Substitutions in a minibinder against a Microbulbifer STAS/SEC14 domain protein

The starting design was a helical minibinder of 85 residues, set against a STAS/SEC14 domain-containing protein from Microbulbifer. Its structures and all the binding outcomes below were computed, and none was measured.

Target sequence: MSFQIRYDSQNRVVRMLLYGEATYANRVEAVRQLVAKYGHLQPLRVFADVRRVSKMSMTLEEQQRYGVYLGQIPALYGARVAILNRAELNTTAVMRNKARDGGLVLHSFLTERAAMKWLTSAAEVPS

Starting binder sequence: PSLSEIVEKIVSKYAKKLKAKENITLEDVEKTFLEVSEEIIKEAKKLEGGGGLSNDMRQRLFWIFAEVYFFLMGIYRRYLRRRRR

A model of the two together, with the target as the first chain:
Amino acid sequence: MSFQIRYDSQNRVVRMLLYGEATYANRVEAVRQLVAKYGHLQPLRVFADVRRVSKMSMTLEEQQRYGVYLGQIPALYGARVAILNRAELNTTAVMRNKARDGGLVLHSFLTERAAMKWLTSAAEVPS
Amino acid sequence: PSLSEIVEKIVSKYAKKLKAKENITLEDVEKTFLEVSEEIIKEAKKLEGGGGLSNDMRQRLFWIFAEVYFFLMGIYRRYLRRRRR
């Protein structure tokens, strides 16, 4: 309804397209389906295209709760998530955590090429 | 200053406080995250003229909060590994 998930077997990357209205319920559902279908992958590499998200309907409290929820999902431990966003919404990665010790590593990108390069490389930090 | 610069400064401040604790609990992480996110919200409102937050800003904050929480959890998990000896 608000997302699609497919596996890119050539790159060994799960591809997510998120679109339309973002709600707490549909973002939790997207993660539940991601984990149910692909949570067994080691490593788990996710490319999430969010350029078509038009409305953020989550309250700030719900966004805070969602952050906490993500951090409690064991399957995301050690995963990489590349976010492809519109340039005007893109925020440079704010932490230099080398996620080998910390769990999910999430970075924003301006191009699919840069995102895929990072997701398929051994480097923990994008260049 | 940009939103990224503001977030980095706030997160760095609270990360130092969390790391300085003799014992770190999951409750400490969650409290720290709420404090960080609230400061980020205040600064985001200032960037947008002091009113409510635009849809675009709320979309940016969504991913920022996810990134911040995972960063703070990383501090906690590293602490746990060092304490399990």

The binder's third helix made most of the interface, laying F62, W63 and F70 against largely hydrophobic target surfaces. Its second helix met target L60, Q64 and V68, and its first reached target V94 and M95. Each design was built from and compared with the reference, the best design up to that point. All substitutions were in the binder.

The first design was Q59->F + F71->L. Q59 had rested on target L89, and F71 on target M95 and N97. Judged against the reference, the pair conferred diminished predicted binding. F59 spread over target V53 through M56, but binder N55 lost its hydrogen bonds to that loop's backbone, and L71 found no steady partner. Crowding at the loop or the loss of the ring at 71 may have outweighed the added contact.

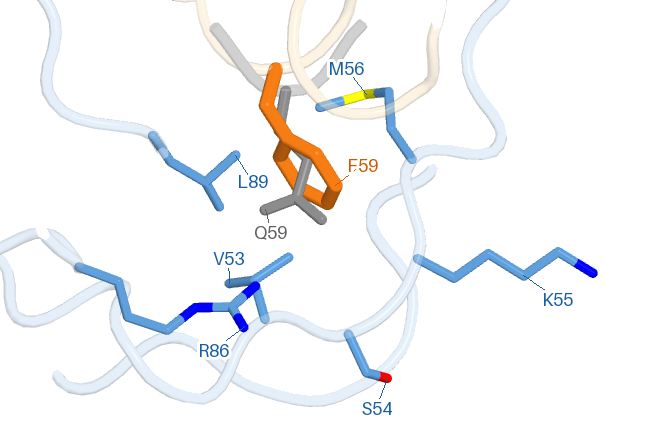
Q59->F beside target V53 through M56, R86 and L89, with the old side chain gray, the new one orange and target residues blue. These views use one predicted model apiece and draw its polar contacts as dashes; the text goes by what most predictions agree on, which may be fewer bonds.

In E8->V + L61->K, E8 had only grazed target V94, and L61 target L60 and Q63. This binder was expected to bind far less avidly than the reference. V8 had no lasting contact and K61 brushed target Q63, while binder E38 and R58 lost hydrogen bonds. The slight original contacts hardly explained such a drop, though a lysine in place of a possibly sheltered leucine could have unsettled the helices.

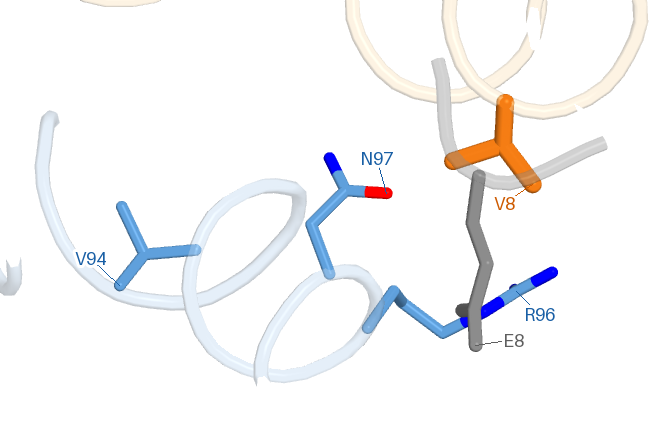
E8->V near target V94, R96 and N97.

S4->L + G74->Y enlarged residues that had lain at the fringe, S4 by target T91, T92 and V94, and G74 by target G102. The resulting binder was predicted to grip less firmly than the reference. L4 reached target N90 and Y74 met target D101, while binder L34 left target Q64. Both new partners were polar, so the added bulk probably buried little hydrophobic surface.

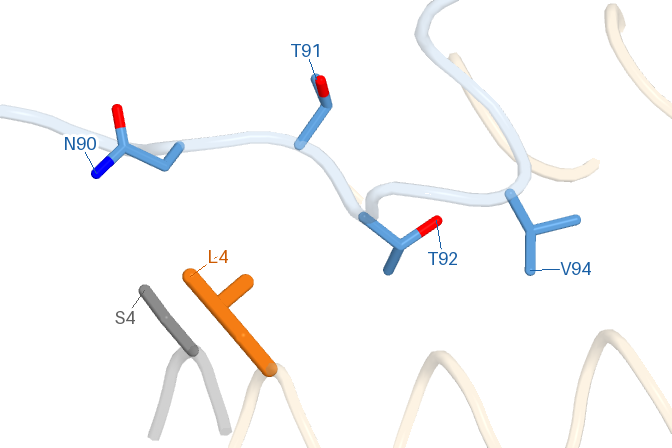
S4->L with target N90, T91, T92 and V94.

Next came Q59->R + F65->Y, where Q59 had touched target L89 and F65 had lain across target Q63 and Q64. The prediction, in short, was much worse binding. R59 hydrogen-bonded to the backbone of target V53 but sat near the like charge of target R86. Y65 kept only target Q63, and binder E38 and N55 lost their hydrogen bonds to target Q64 and S54, respectively. Charge repulsion and a disturbed Q64 site were both plausible causes.

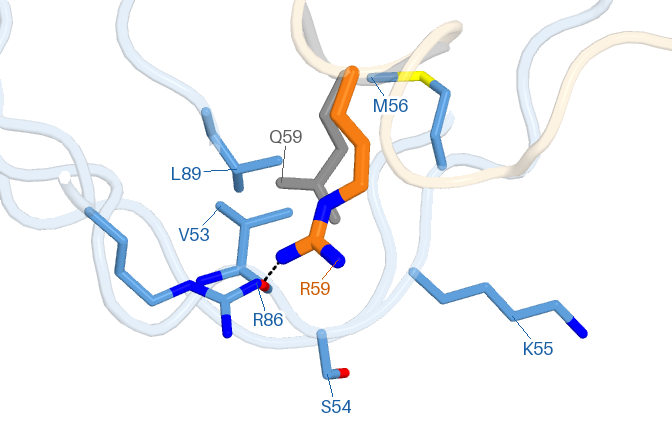
Q59->R among target V53 through M56, R86 and L89.

L61->F + F70->I added one ring and removed another. L61 had skimmed target L60 and Q63, and F70 had covered target L70, G71 and L104. The computed result was a poorer binder than the reference. F61 settled against target L60, but I70 retained only target L104, and binder V7 and V11 lost their contacts. Isoleucine probably could not span the patch that the ring had covered.

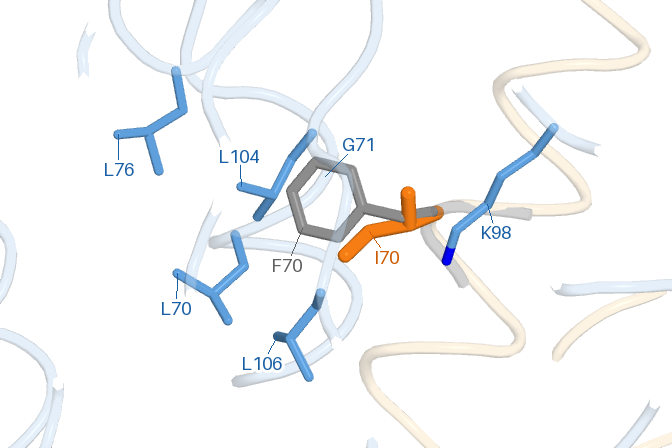
F70->I with target L70, G71, L76, K98, L104 and L106.

In V11->I + D56->N, V11 had touched target M95, while D56 had formed a salt bridge with target R86 and leaned on target L89. Predicted binding fell below that of the reference. I11 shifted to target V94, and N56 merely brushed target A87. A neutral amide cannot form a salt bridge, which may have accounted for the loss, although binder E67 also gave up a hydrogen bond.

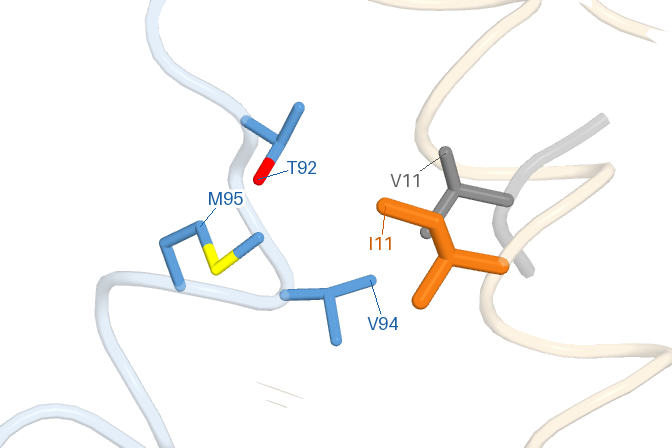
V11->I beside target T92, V94 and M95.

F33->Y + E38->N altered the second helix, where F33 had lain against target Q64 and V68, and E38 had hydrogen-bonded to target Q64. This design was expected to bind more avidly than the reference, and it became the new reference. Y33 kept the ring's contacts and added a hydrogen bond to the backbone of target Q64, while N38 preserved the bond that E38 had made. The hydroxyl plausibly helped by adding a polar link without sacrificing packing, though neither substitution was tried alone.

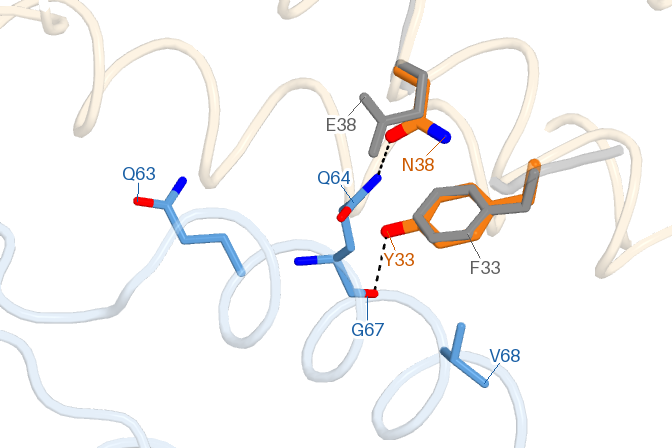
F33->Y + E38->N with target Q63, Q64, G67 and V68.

With Y33 and N38 carried forward, the next design was R58->T + Q59->F. R58 had lain along target M56 and hydrogen-bonded to target M56, M58 and Q63, and Q59 had touched target L89. The modelled grip was far weaker than the reference's. T58 still touched target M56 but made none of those bonds. F59 again spread onto the target loop, and binder N55 again lost its hold there. Hydrophobic contact apparently could not replace this polar network.

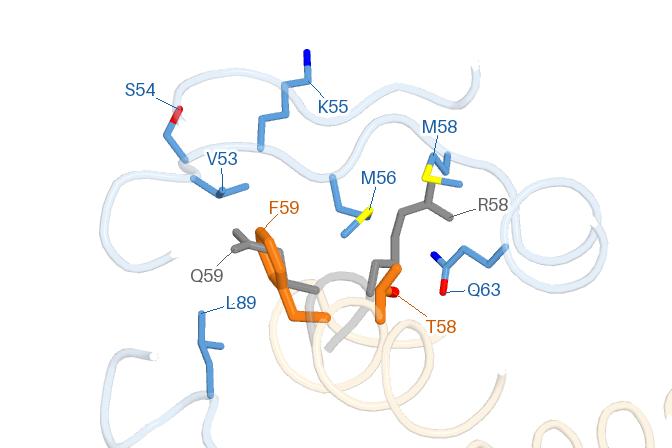
R58->T + Q59->F with target V53 through M56, M58, Q63 and L89.

R58->T + W63->D replaced the same hydrogen-bonding arginine along with W63, which had nestled among target L18, V50, I83 and L106. The outlook was for much worse predicted binding. No reliable placement of the binder emerged, so new contacts could not be read. Besides the loss of arginine, putting a small charged group in a hydrophobic pocket was probably costly.

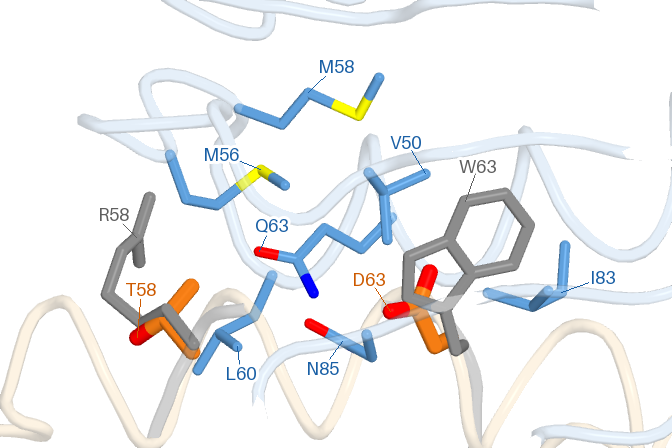
R58->T + W63->D laid onto the reference pose, with target V50, M56, M58, L60, Q63, I83 and N85.

R58->Y + F62->H changed that arginine together with F62, which had sat against target M56, M58, Q63 and Y66. The model made this a far poorer binder than the reference. The binder shifted, bringing Y58 to target L89 and S108 through L110, and H62 to target R96. The salt bridges from binder D56 and R78 disappeared. Losing the arginine's bonds while making position 62 more polar may have left too little to hold the original pose.

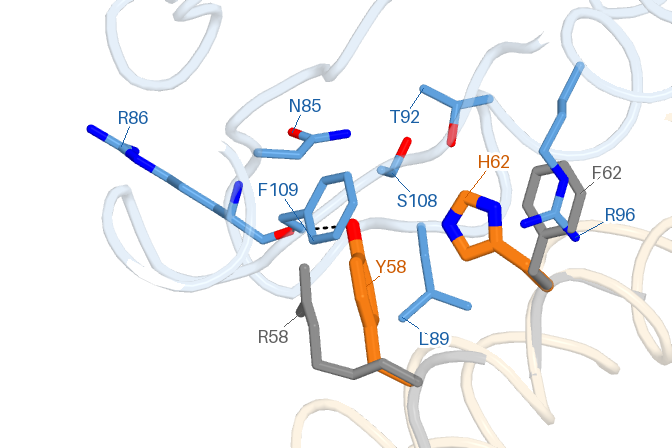
R58->Y + F62->H with the old binder laid onto the new pose, near target N85, R86, L89, T92, R96, S108 and F109.

F62->M + V68->A replaced the same ring and shortened V68, which had only skimmed target M95. Judged against the reference, the pair made essentially no change to predicted binding and was not kept. M62 held target M56, M58 and Y66 and reached target R27, while A68 remained marginal. A sizeable, flexible hydrophobic side chain seemed able to stand in for the ring.

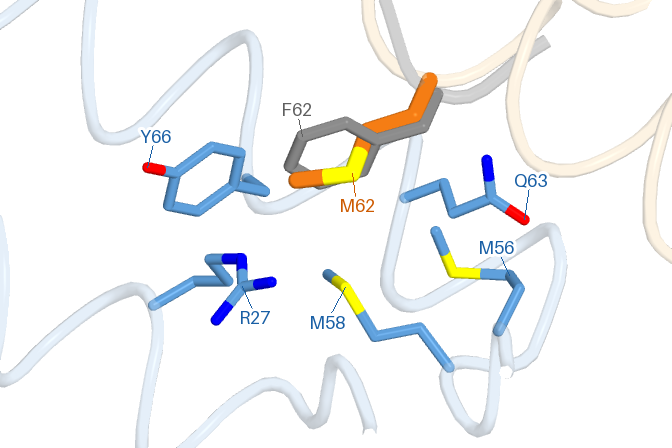
F62->M among target R27, M56, M58, Q63 and Y66.

In V7->A + N55->I, V7 had touched target V94, and N55 had rested on target K55 while hydrogen-bonding to the backbone of target S54 and M56. This binder was expected to bind less avidly than the reference. A7 lost steady contact, I55 only grazed target M56, and binder D56 lost its salt bridge. Isoleucine's side chain cannot hydrogen-bond, so it probably suited the exposed backbone poorly.

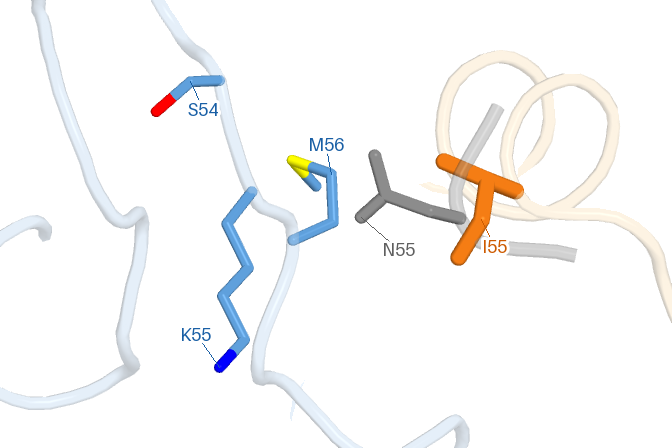
N55->I beside target S54, K55 and M56.

I64->L + I75->D changed I64, which had leaned on target T91, and I75, which had brushed target D101. The predicted grip was about as firm as that of the reference, which stayed in place. L64 and D75 made only glancing contact with target L89 and K98, respectively. These positions may have contributed little, or gains and losses elsewhere may have cancelled.

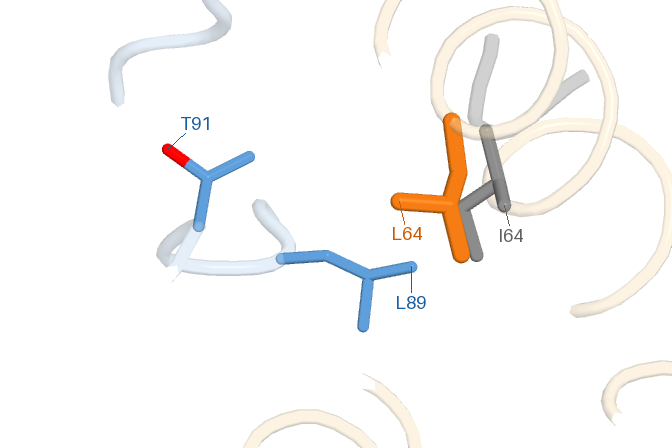
I64->L near target L89 and T91.

Then came S4->E + F71->Y. S4 had hovered by target T91, T92 and V94, and F71 in this reference had lain against target M95 and K98. The prediction was better binding, and this design became the reference. E4 settled against target T91, and Y71 kept both of the ring's partners. Unlike the earlier leucines, these residues offered polar groups to a partly polar surface, which may have helped. Neither formed a new hydrogen bond or salt bridge, however, so the contacts explained the gain only in part.

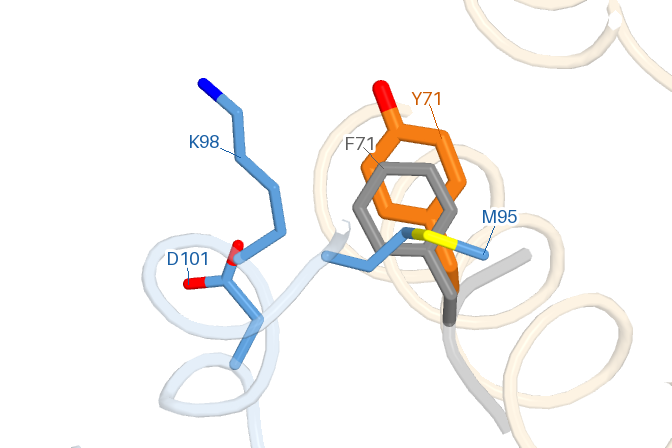
F71->Y with target M95, K98 and D101.

With E4 and Y71 retained, N55->Q + W63->D lengthened the asparagine bonded to the backbone of target S54 and M56, and replaced the tryptophan lodged against target V50, I83 and L106. This was predicted to be a far poorer binder than the reference. Once again the model could not place the binder reliably. Aspartate at 63 was common to both such results, pointing to the hydrophobic pocket as the likely cause, though it was never tried alone.

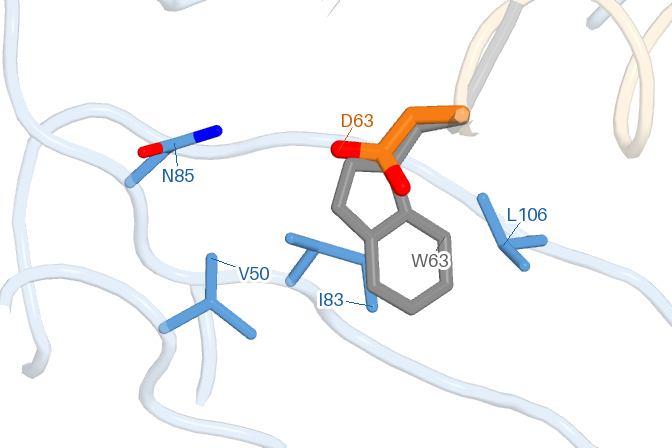
W63->D laid onto the reference pose, with target V50, I83, N85 and L106.

In S37->T + A66->I, S37 had touched and hydrogen-bonded to target Q64, while A66 had scarcely reached target G67 and L106. The pair conferred improved predicted binding over the reference and was kept. T37 preserved the hydrogen bond, binder I66 pressed against target Y66 and L70, and binder W63 regained contact with target L18. Isoleucine plausibly filled hydrophobic space that alanine had left empty, though threonine may have shared in the gain.

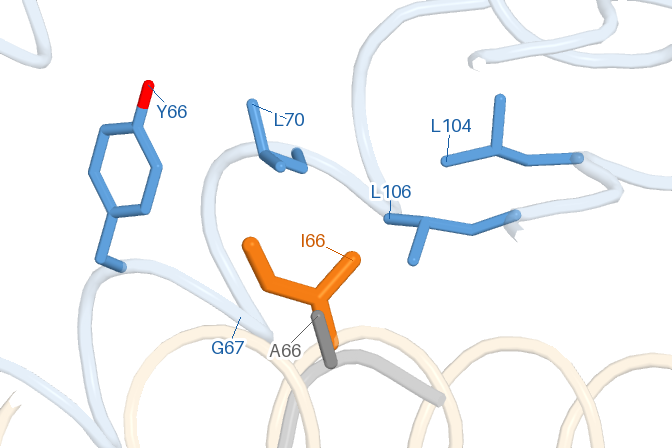
A66->I with target Y66, G67, L70, L104 and L106.

That design was the best overall, carrying S4->E + F33->Y + S37->T + E38->N + A66->I + F71->Y. Its modelled interface was confident, and its predicted binding was far better than the starting design's.

Final binder sequence: PSLEEIVEKIVSKYAKKLKAKENITLEDVEKTYLEVTNEIIKEAKKLEGGGGLSNDMRQRLFWIFIEVYFYLMGIYRRYLRRRRR

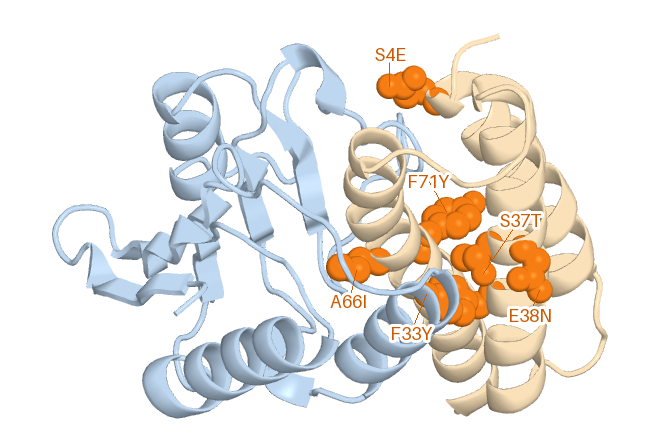
The final complex, with the target pale blue, the binder pale orange and side chains that differ from the start as orange spheres.

Because substitutions came in pairs, the lessons for individual positions remained inferences. The predictions favored a hydrophobic center on the binder's third helix: tryptophan at 63 for the pocket around target V50, I83 and L106, phenylalanine or methionine at 62, isoleucine at 66, and phenylalanine at 70 over target L70 and L104. Around it they favored well-matched polar groups, with binder N55 and R58 bonding to the target backbone between S54 and M58, binder D56 pairing with target R86, and binder Y33, T37 and N38 bonding to target Q64. Tyrosine at 71 and glutamate at 4 suited the edge near target T91 through K98.

The predictions disfavored designs that put charge at 63 or 61, placed phenylalanine or arginine at 59, traded the rings at 70 or 71 for aliphatic side chains, or removed the polar links at 55, 56 and 58. Added bulk was associated with better predicted binding where it met hydrophobic target surface and left the surrounding hydrogen bonds intact.